# Mutating a minibinder against a nucleotidyltransferase domain protein

The target is a nucleotidyltransferase domain-containing protein from Gammaproteobacteria, possibly a single domain of it. Its site combines helices bearing hydrophobic and charged side chains with neighboring strands and a short polar loop.

Target sequence: MAGLERLADVYGFGSYFKGESNFNDIDILIVQNSNSFKSCKVAISLKKNLLARVDKVSVTMLSKSEESEVNFIEKASAKHLSPYNGKNLCEIIAAIEDISSVCK

Starting binder, 89 residues: GKEEKLRKRLESVLEEFRKAFKNPRFFFSEEGGGIKLFIEIPDEDLSVFEEFLRRNGLEYEVIKDEEKDGIRIVTFRITSFNEKVRIFQ

The predicted pose of the binder on its target:
């Protein structure tokens, strides 16, 4: 925990995260720190891991500056699920699955 | 002009790429119809590099793509850039 860099932030949006029983996708937003090569690599790796481990997931990626410009989080009423530090994938998956457990 | 603006954008984007690698191997030159970018990159990083170009608003085509010992040797032609925010999936 101490010394771990915050590499991205993960948000949920769409009907699944609104508690609706009839949903097609689990909508995830990854907000990466920048458009740098390192930030893109982090976001793409996280996206691939989520797609491999969470059924029906659909991933959208924006940098912090892009999100600031379009205000996606506010417009989509996106819910912050977890920061990403490169090592806490299981925490993120649990946060997603906890919502699924509640909806069922 | 437009070509000078594209060159400056590409230089800025590649500077960020240089910071991500200790000794990146790339260069570019201006030629009629765009800017050619030559790069040598590990095979596993090429798709990330292409996404990096797109995330930074650079439009391109691949004009040469060779592989040797797990290294991709690729020539891109950078044709334009777009400053508008894009949503990526």
């Amino acid at each position: 925990m101490a010394g771990l860099e915050r590499l991205a932030d993960v948000y949920g949006f769409g009907s699944y995260f609104k508690g609706e029983s009839n949903f097609n996708d689990i909508d995830i937003l990854i907000v990466q720190n920048s458009n740098s090569f390192k930030s893109c690599k982090v976001a793409i790796s996280l996206k691939k891991n989520l797609l491999a481990r969470v059924d029906k997931v659909s991933v959208t990626m924006l940098s912090k500056s892009e999100e600031s410009e379009v205000n996606f989080i506010e417009k989509a009423s996106a819910k912050h699920l977890s920061p990403y530090n490169g090592k806490n994938l299981c925490e993120i998956i649990a946060a997603i699955e906890d919502i699924s457990s509640v909806c069922k | 002009g437009k070509e000078e603006k594209l060159r400056k954008r590409l230089e800025s984007v590649l500077e960020e790429f240089r910071k991500a690698f200790k000794n990146p191997r790339f260069f570019f030159s201006e030629e009629g119809g765009g800017i050619k970018l030559f790069i040598e990159i590990p095979d596993e990083d090429l798709s990330v590099f292409e996404e990096f170009l797109r995330r930074n608003g650079l439009e391109y085509e691949v004009i040469k793509d060779e592989e040797k010992d797990g290294i991709r040797i690729v020539t891109f032609r950078i044709t334009s850039f777009n400053e508008k925010v894009r949503i990526f999936q």

All structures and changes in binding described here are predicted, not measured. Each trial mutates the running best, initially the starting binder.

## Trial 1: V48W

What does tryptophan do at position 48 of the binder's second helix?

V48W is predicted to impair binding greatly. The valine sits against target F37, C40, K41 and I44, whereas the variant cannot be placed reliably. The indole is probably too large for that space.

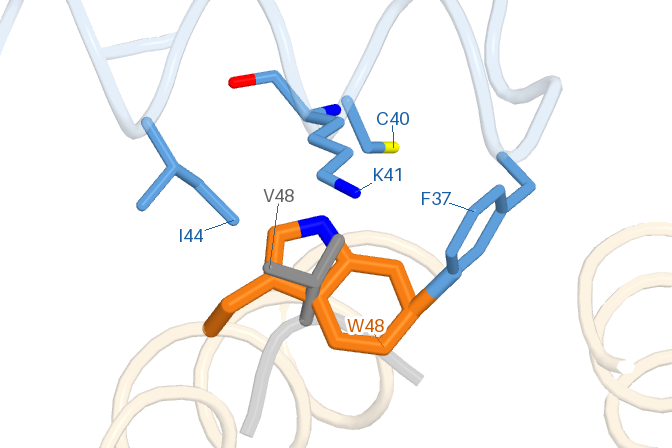
V48W, with the old side chain gray, the new one orange, and target F37, C40, K41 and I44 blue. These views use one predicted model apiece and draw its polar contacts as dashes; the description keeps to bonds found in a majority of the models.

## Trial 2: S47W

How does tryptophan fare one position earlier?

S47W is computed to be strongly unfavorable. The serine only grazes target K48, and the variant has no dependable pose, so the contacts do not explain the loss.

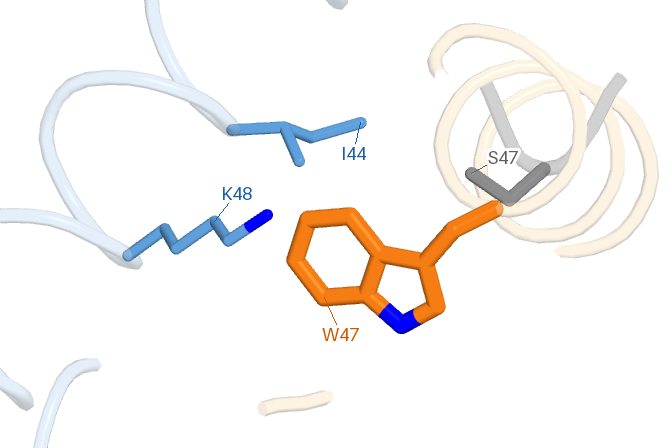
S47W beside target I44 and K48.

## Trial 3: V85L

What happens with leucine in the binder's C-terminal loop?

Predicted affinity falls with V85L. The valine rests on target E66, E69 and V70. The variant's placement is uncertain, but leucine's longer reach may fit this patch poorly.

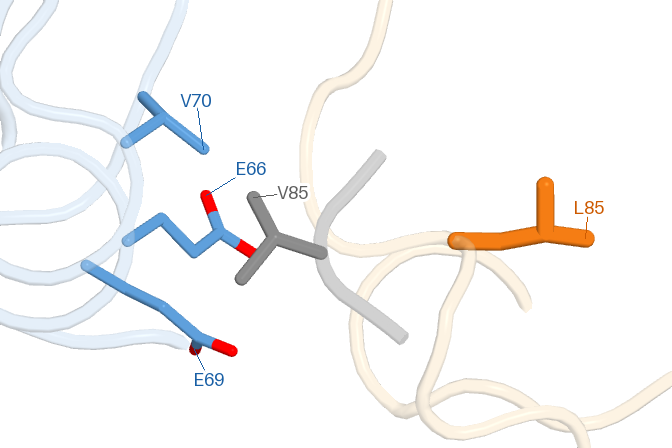
V85L laid onto the earlier pose, with target E66, E69 and V70.

## Trial 4: I87S

What follows from a small polar residue in that loop?

I87S is predicted to be harmful. The isoleucine touches target F72, a hydrophobic contact serine probably cannot replace, though no clear binding mode emerges to confirm this.

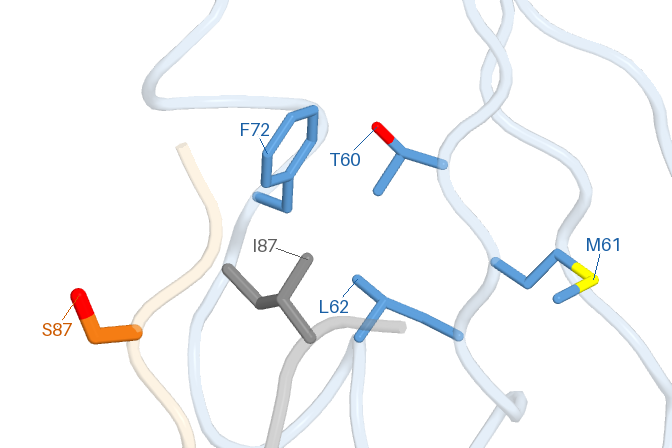
I87S laid onto the earlier pose, with target T60, M61, L62 and F72.

## Trial 5: V48Q+R55K

How do glutamine and lysine fare together in the second helix?

V48Q+R55K is predicted to be highly deleterious, leaving no trustworthy pose. Binder R55 hydrogen-bonds to target Q32 and N35, touches C40 and forms a salt bridge with E66. Lysine keeps the charge, so glutamine's polarity on a largely hydrophobic patch seems the likelier cause, though this trial cannot separate them.

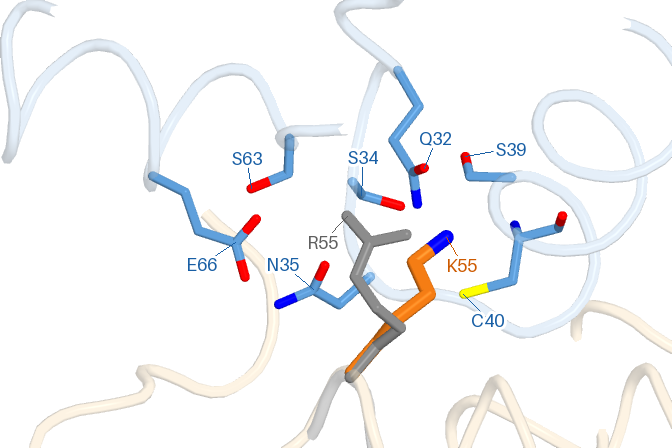
R55K laid onto the earlier pose, near target Q32, N35, C40 and E66.

## Trial 6: A20V+N56Q

What if one side chain in each helix grows?

A20V+N56Q is computed to be unfavorable. Binder A20 touches target F37, and binder N56 hydrogen-bonds to the backbone of target N35. Either enlargement might disturb a close fit, but the variant's geometry is unresolved.

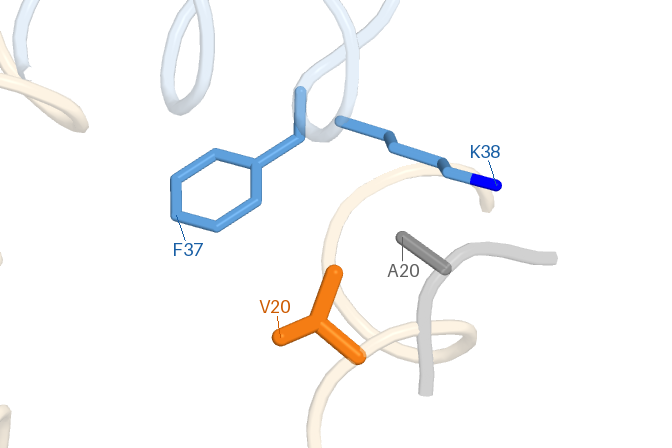
A20V beside target F37 and K38.

## Trial 7: F17V+E51D

What if one side chain in each helix shrinks?

Predicted affinity falls sharply with F17V+E51D. Binder F17 lies against target F37, and binder E51 against target I44. Shorter residues may fail to reach, but without a credible pose or single mutants, neither can be blamed.

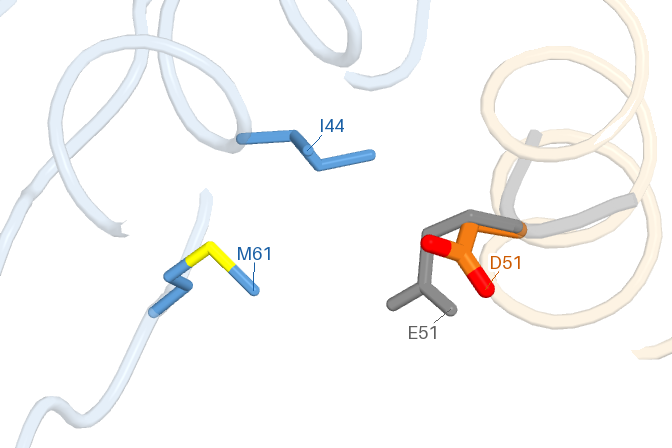
E51D laid onto the earlier pose, with target I44 and M61.

## Trial 8: A20E

What does glutamate do in the first helix?

A20E is predicted to improve binding and joins the running best. Where alanine only touches target F37, glutamate packs against and hydrogen-bonds to target S36, and also bonds to the backbone of F37 and K38. These residues lie at the start of a target helix, whose free backbone NH groups plausibly suit a carboxylate. Binder R55 also gains packing against target N35.

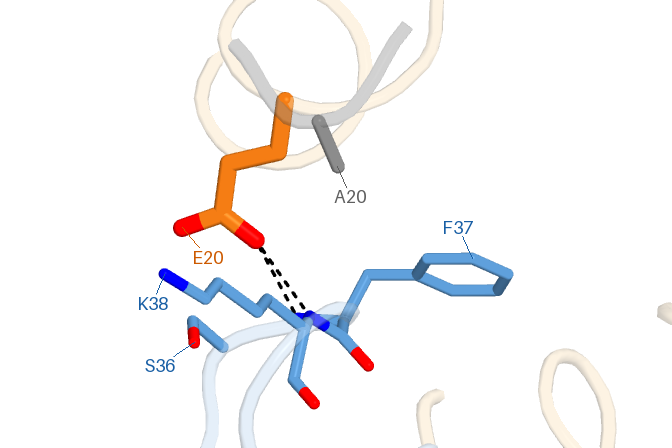
A20E with target S36, F37 and K38.

## Trial 9: E51Y

How does exchanging an acid for an aromatic affect the second helix?

E51Y is predicted to be strongly beneficial and is carried forward. Glutamate touches only target I44, whereas tyrosine lies against target Q32, C40, I44 and M61 and hydrogen-bonds to Q32. The ring probably covers hydrophobic surface while its hydroxyl finds a polar partner. Binder E20 also picks up packing against target F37.

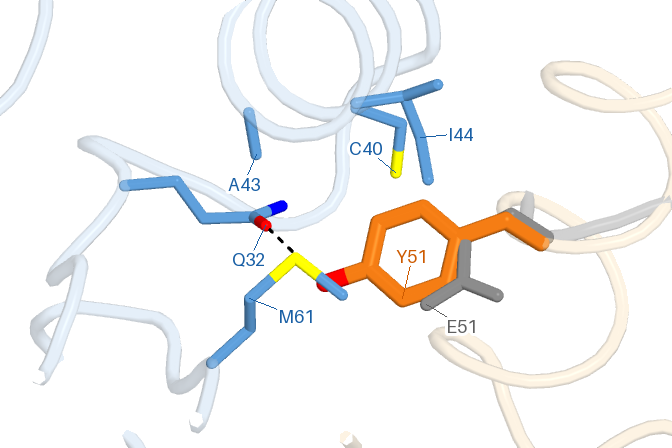
E51Y with target Q32, C40, A43, I44 and M61.

## Trial 10: V48I

What does one extra carbon do at binder position 48?

V48I is predicted to be neutral, and the running best keeps valine. Both residues meet target F37, C40, K41 and I44, suggesting room for a slightly larger, similarly branched hydrophobe.

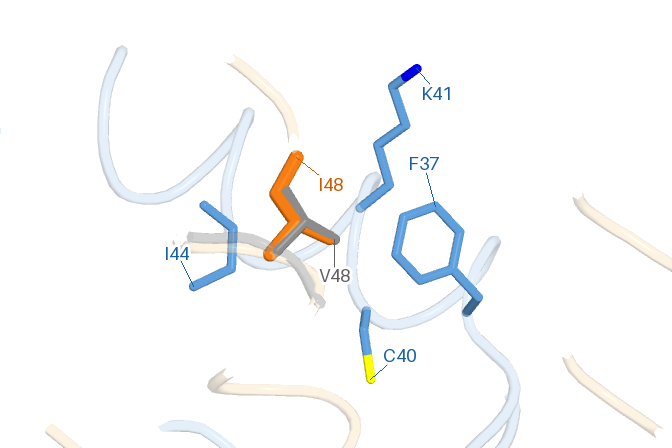
V48I amid target F37, C40, K41 and I44.

## Trial 11: F88N

What happens when asparagine replaces the C-terminal loop's phenylalanine?

F88N is predicted to impair binding severely. Binder F88 shares a backbone-to-backbone hydrogen bond with target M61, while asparagine holds no stable target contact. Binder E20 also loses its bond to target F37, and binder V85 and I87 lose packing on target V70 and L62, respectively. The ring may therefore act indirectly, holding the loop in shape.

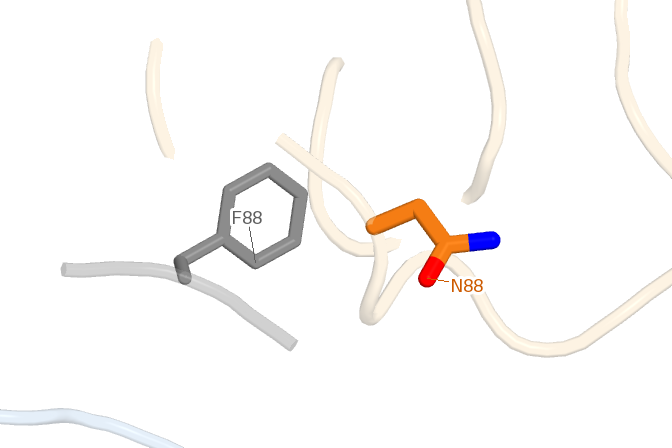
F88N, with the old binder laid onto the new pose and no target residue close enough to draw.

## Trial 12: R55K

How does lysine at binder position 55 fare alone?

R55K is predicted to be harmless but brings no gain, so arginine stays. In this design both residues touch target N35, C40 and E66, bond to the M61 backbone and form the E66 salt bridge. A long, positive side chain apparently suffices.

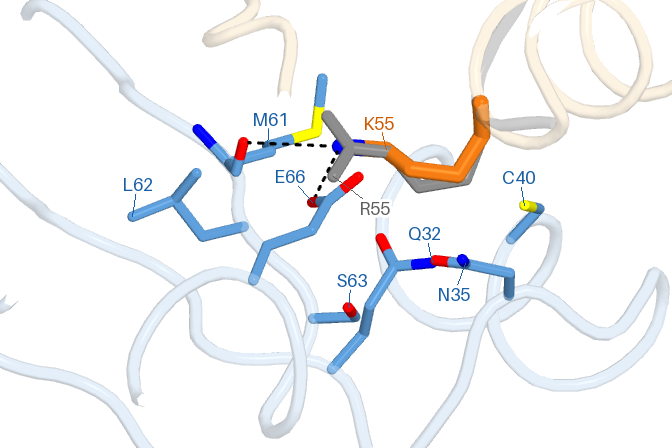
R55K near target N35, C40, M61 and E66.

## Trial 13: V48K+Y51E

What do two opposite charges do in the second helix?

V48K+Y51E is computed to be very unfavorable, with no convincing bound arrangement. It undoes the tyrosine of trial 9 and puts a charge where valine meets target F37, C40, K41 and I44. Both changes plausibly cost hydrophobic packing, though lysine's share is unknown.

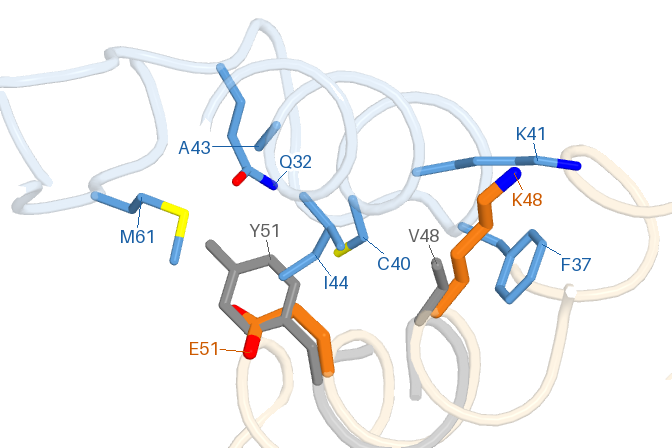
V48K+Y51E laid onto the earlier pose, near target Q32, F37, K41, I44 and M61.

## Trial 14: Y51T

What about a smaller hydroxyl-bearing residue at binder position 51?

Predicted affinity falls steeply with Y51T. Threonine keeps target C40 and I44 but loses Q32 and M61, suggesting that tyrosine's reach matters. Binder R55 gains bonds to target Q32 and N35, apparently too little to compensate, while binder E20, D45 and V85 lose contacts.

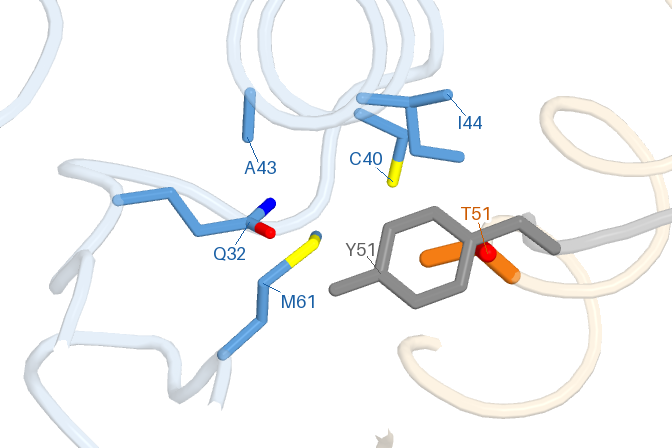
Y51T with target Q32, C40, A43, I44 and M61.

## Trial 15: V48L+Y51E

What results from pairing leucine with glutamate in the second helix?

V48L+Y51E is predicted to be very harmful, and the binder's position becomes uncertain. Losing tyrosine's contacts with target Q32, C40 and M61 could be explanation enough, so leucine cannot be judged separately.

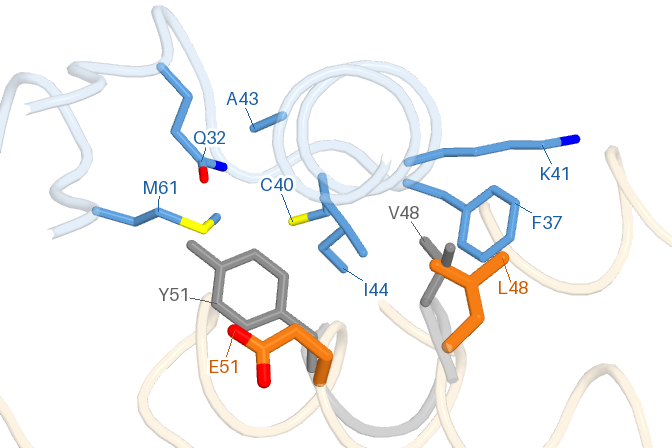
V48L+Y51E near target Q32, F37, C40, I44 and M61.

## Trial 16: F21Y+F52Y

What if two binder phenylalanines each gain a hydroxyl?

F21Y+F52Y is predicted to be helpful, and both mutations enter the running best. Binder Y21, in a loop, still touches target F37, and binder Y52, in the second helix, still meets target N35, S36, F37 and C40. Elsewhere, binder S47 gains a hydrogen bond to target K48, and binder D45 loses contact with target F37. Neither hydroxyl bonds to the target, so the cause is unclear and neither mutation earns sole credit.

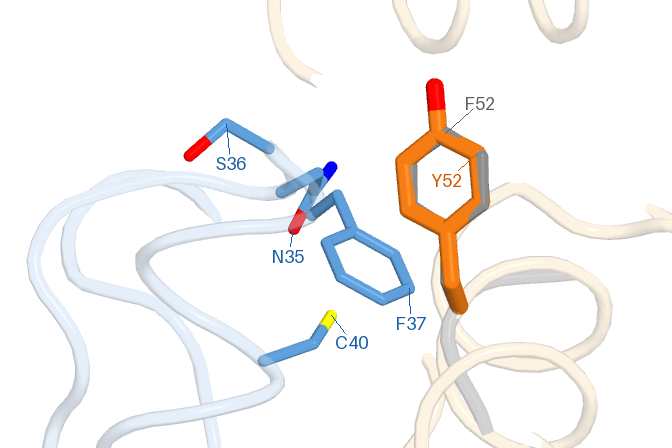
F52Y with target N35, S36, F37 and C40.

## Trial 17: R55K

How does lysine behave alongside the added tyrosines?

R55K is predicted to be neutral and is not kept. Like arginine, lysine touches target N35, C40 and E66 and pairs with E66's charge. Binder E20 loses its bond to the target K38 backbone, at no evident cost.

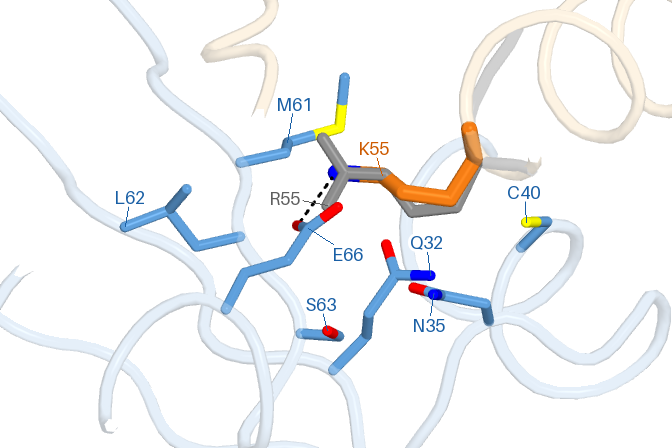
R55K near target Q32, N35, C40 and E66.

## Trial 18: V48I

How does isoleucine fare in this background?

Predicted affinity holds about level with V48I, so valine stays. Packing against target F37, C40, K41 and I44 persists. The salt bridge from binder D45 to target K41 disappears, suggesting that it contributes little.

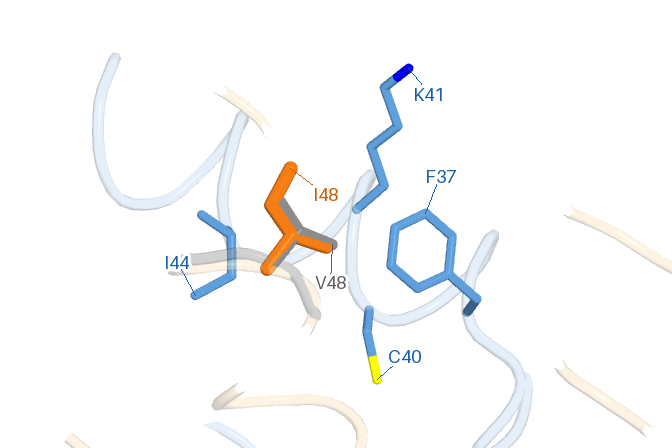
V48I with target F37, C40, K41 and I44.

## Trial 19: Q89N

What does shortening the binder's C-terminal side chain do?

Q89N is computed to be neither favorable nor unfavorable, and glutamine remains. Both residues bond to target K47 through their own backbone, which probably makes side-chain length unimportant.

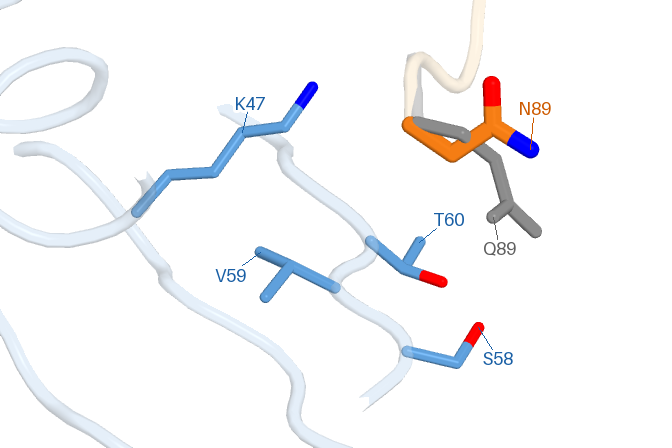
Q89N with target K47, S58, V59 and T60.

## A20E+F21Y+E51Y+F52Y

The overall best design carries these four mutations. It has a confidently modelled interface and is predicted to bind far better than the start.

Its sequence: GKEEKLRKRLESVLEEFRKEYKNPRFFFSEEGGGIKLFIEIPDEDLSVFEYYLRRNGLEYEVIKDEEKDGIRIVTFRITSFNEKVRIFQ

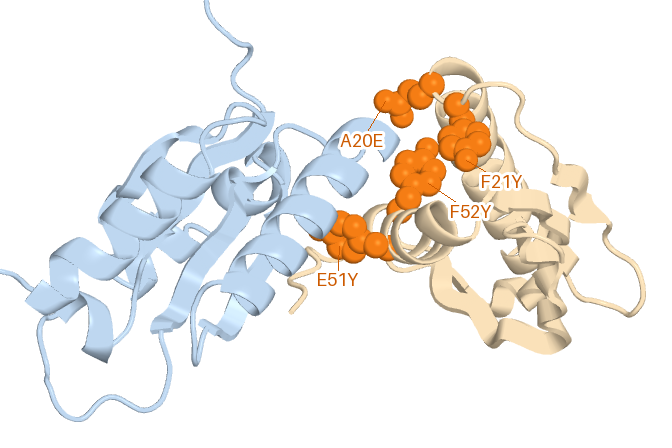
The whole final complex, with the target pale blue, the binder pale orange and the side chains of A20E+F21Y+E51Y+F52Y as orange spheres.

## What this target wants from a binder

The predictions favor hydrophobic cover for target F37, C40 and I44, edged with hydrogen bonds. Binder aromatics at 17, 21, 49 and 52 surround target F37, with tyrosines at 21 and 52 favored as a pair. Binder position 48 suits valine or isoleucine, 51 a tyrosine reaching target Q32 and M61, and 20 a glutamate at the start of the target helix. Either arginine or lysine at binder 55 pairs with target E66. In the binder's C-terminal loop, the predictions favor keeping V85, I87 and F88, while 89 accepts either amide.

They disfavor tryptophan at binder 47 or 48, glutamate or threonine at 51, leucine at 85, and small polar residues at 87 or 88. Polar residues at 48 also look risky, although they appear only alongside other mutations.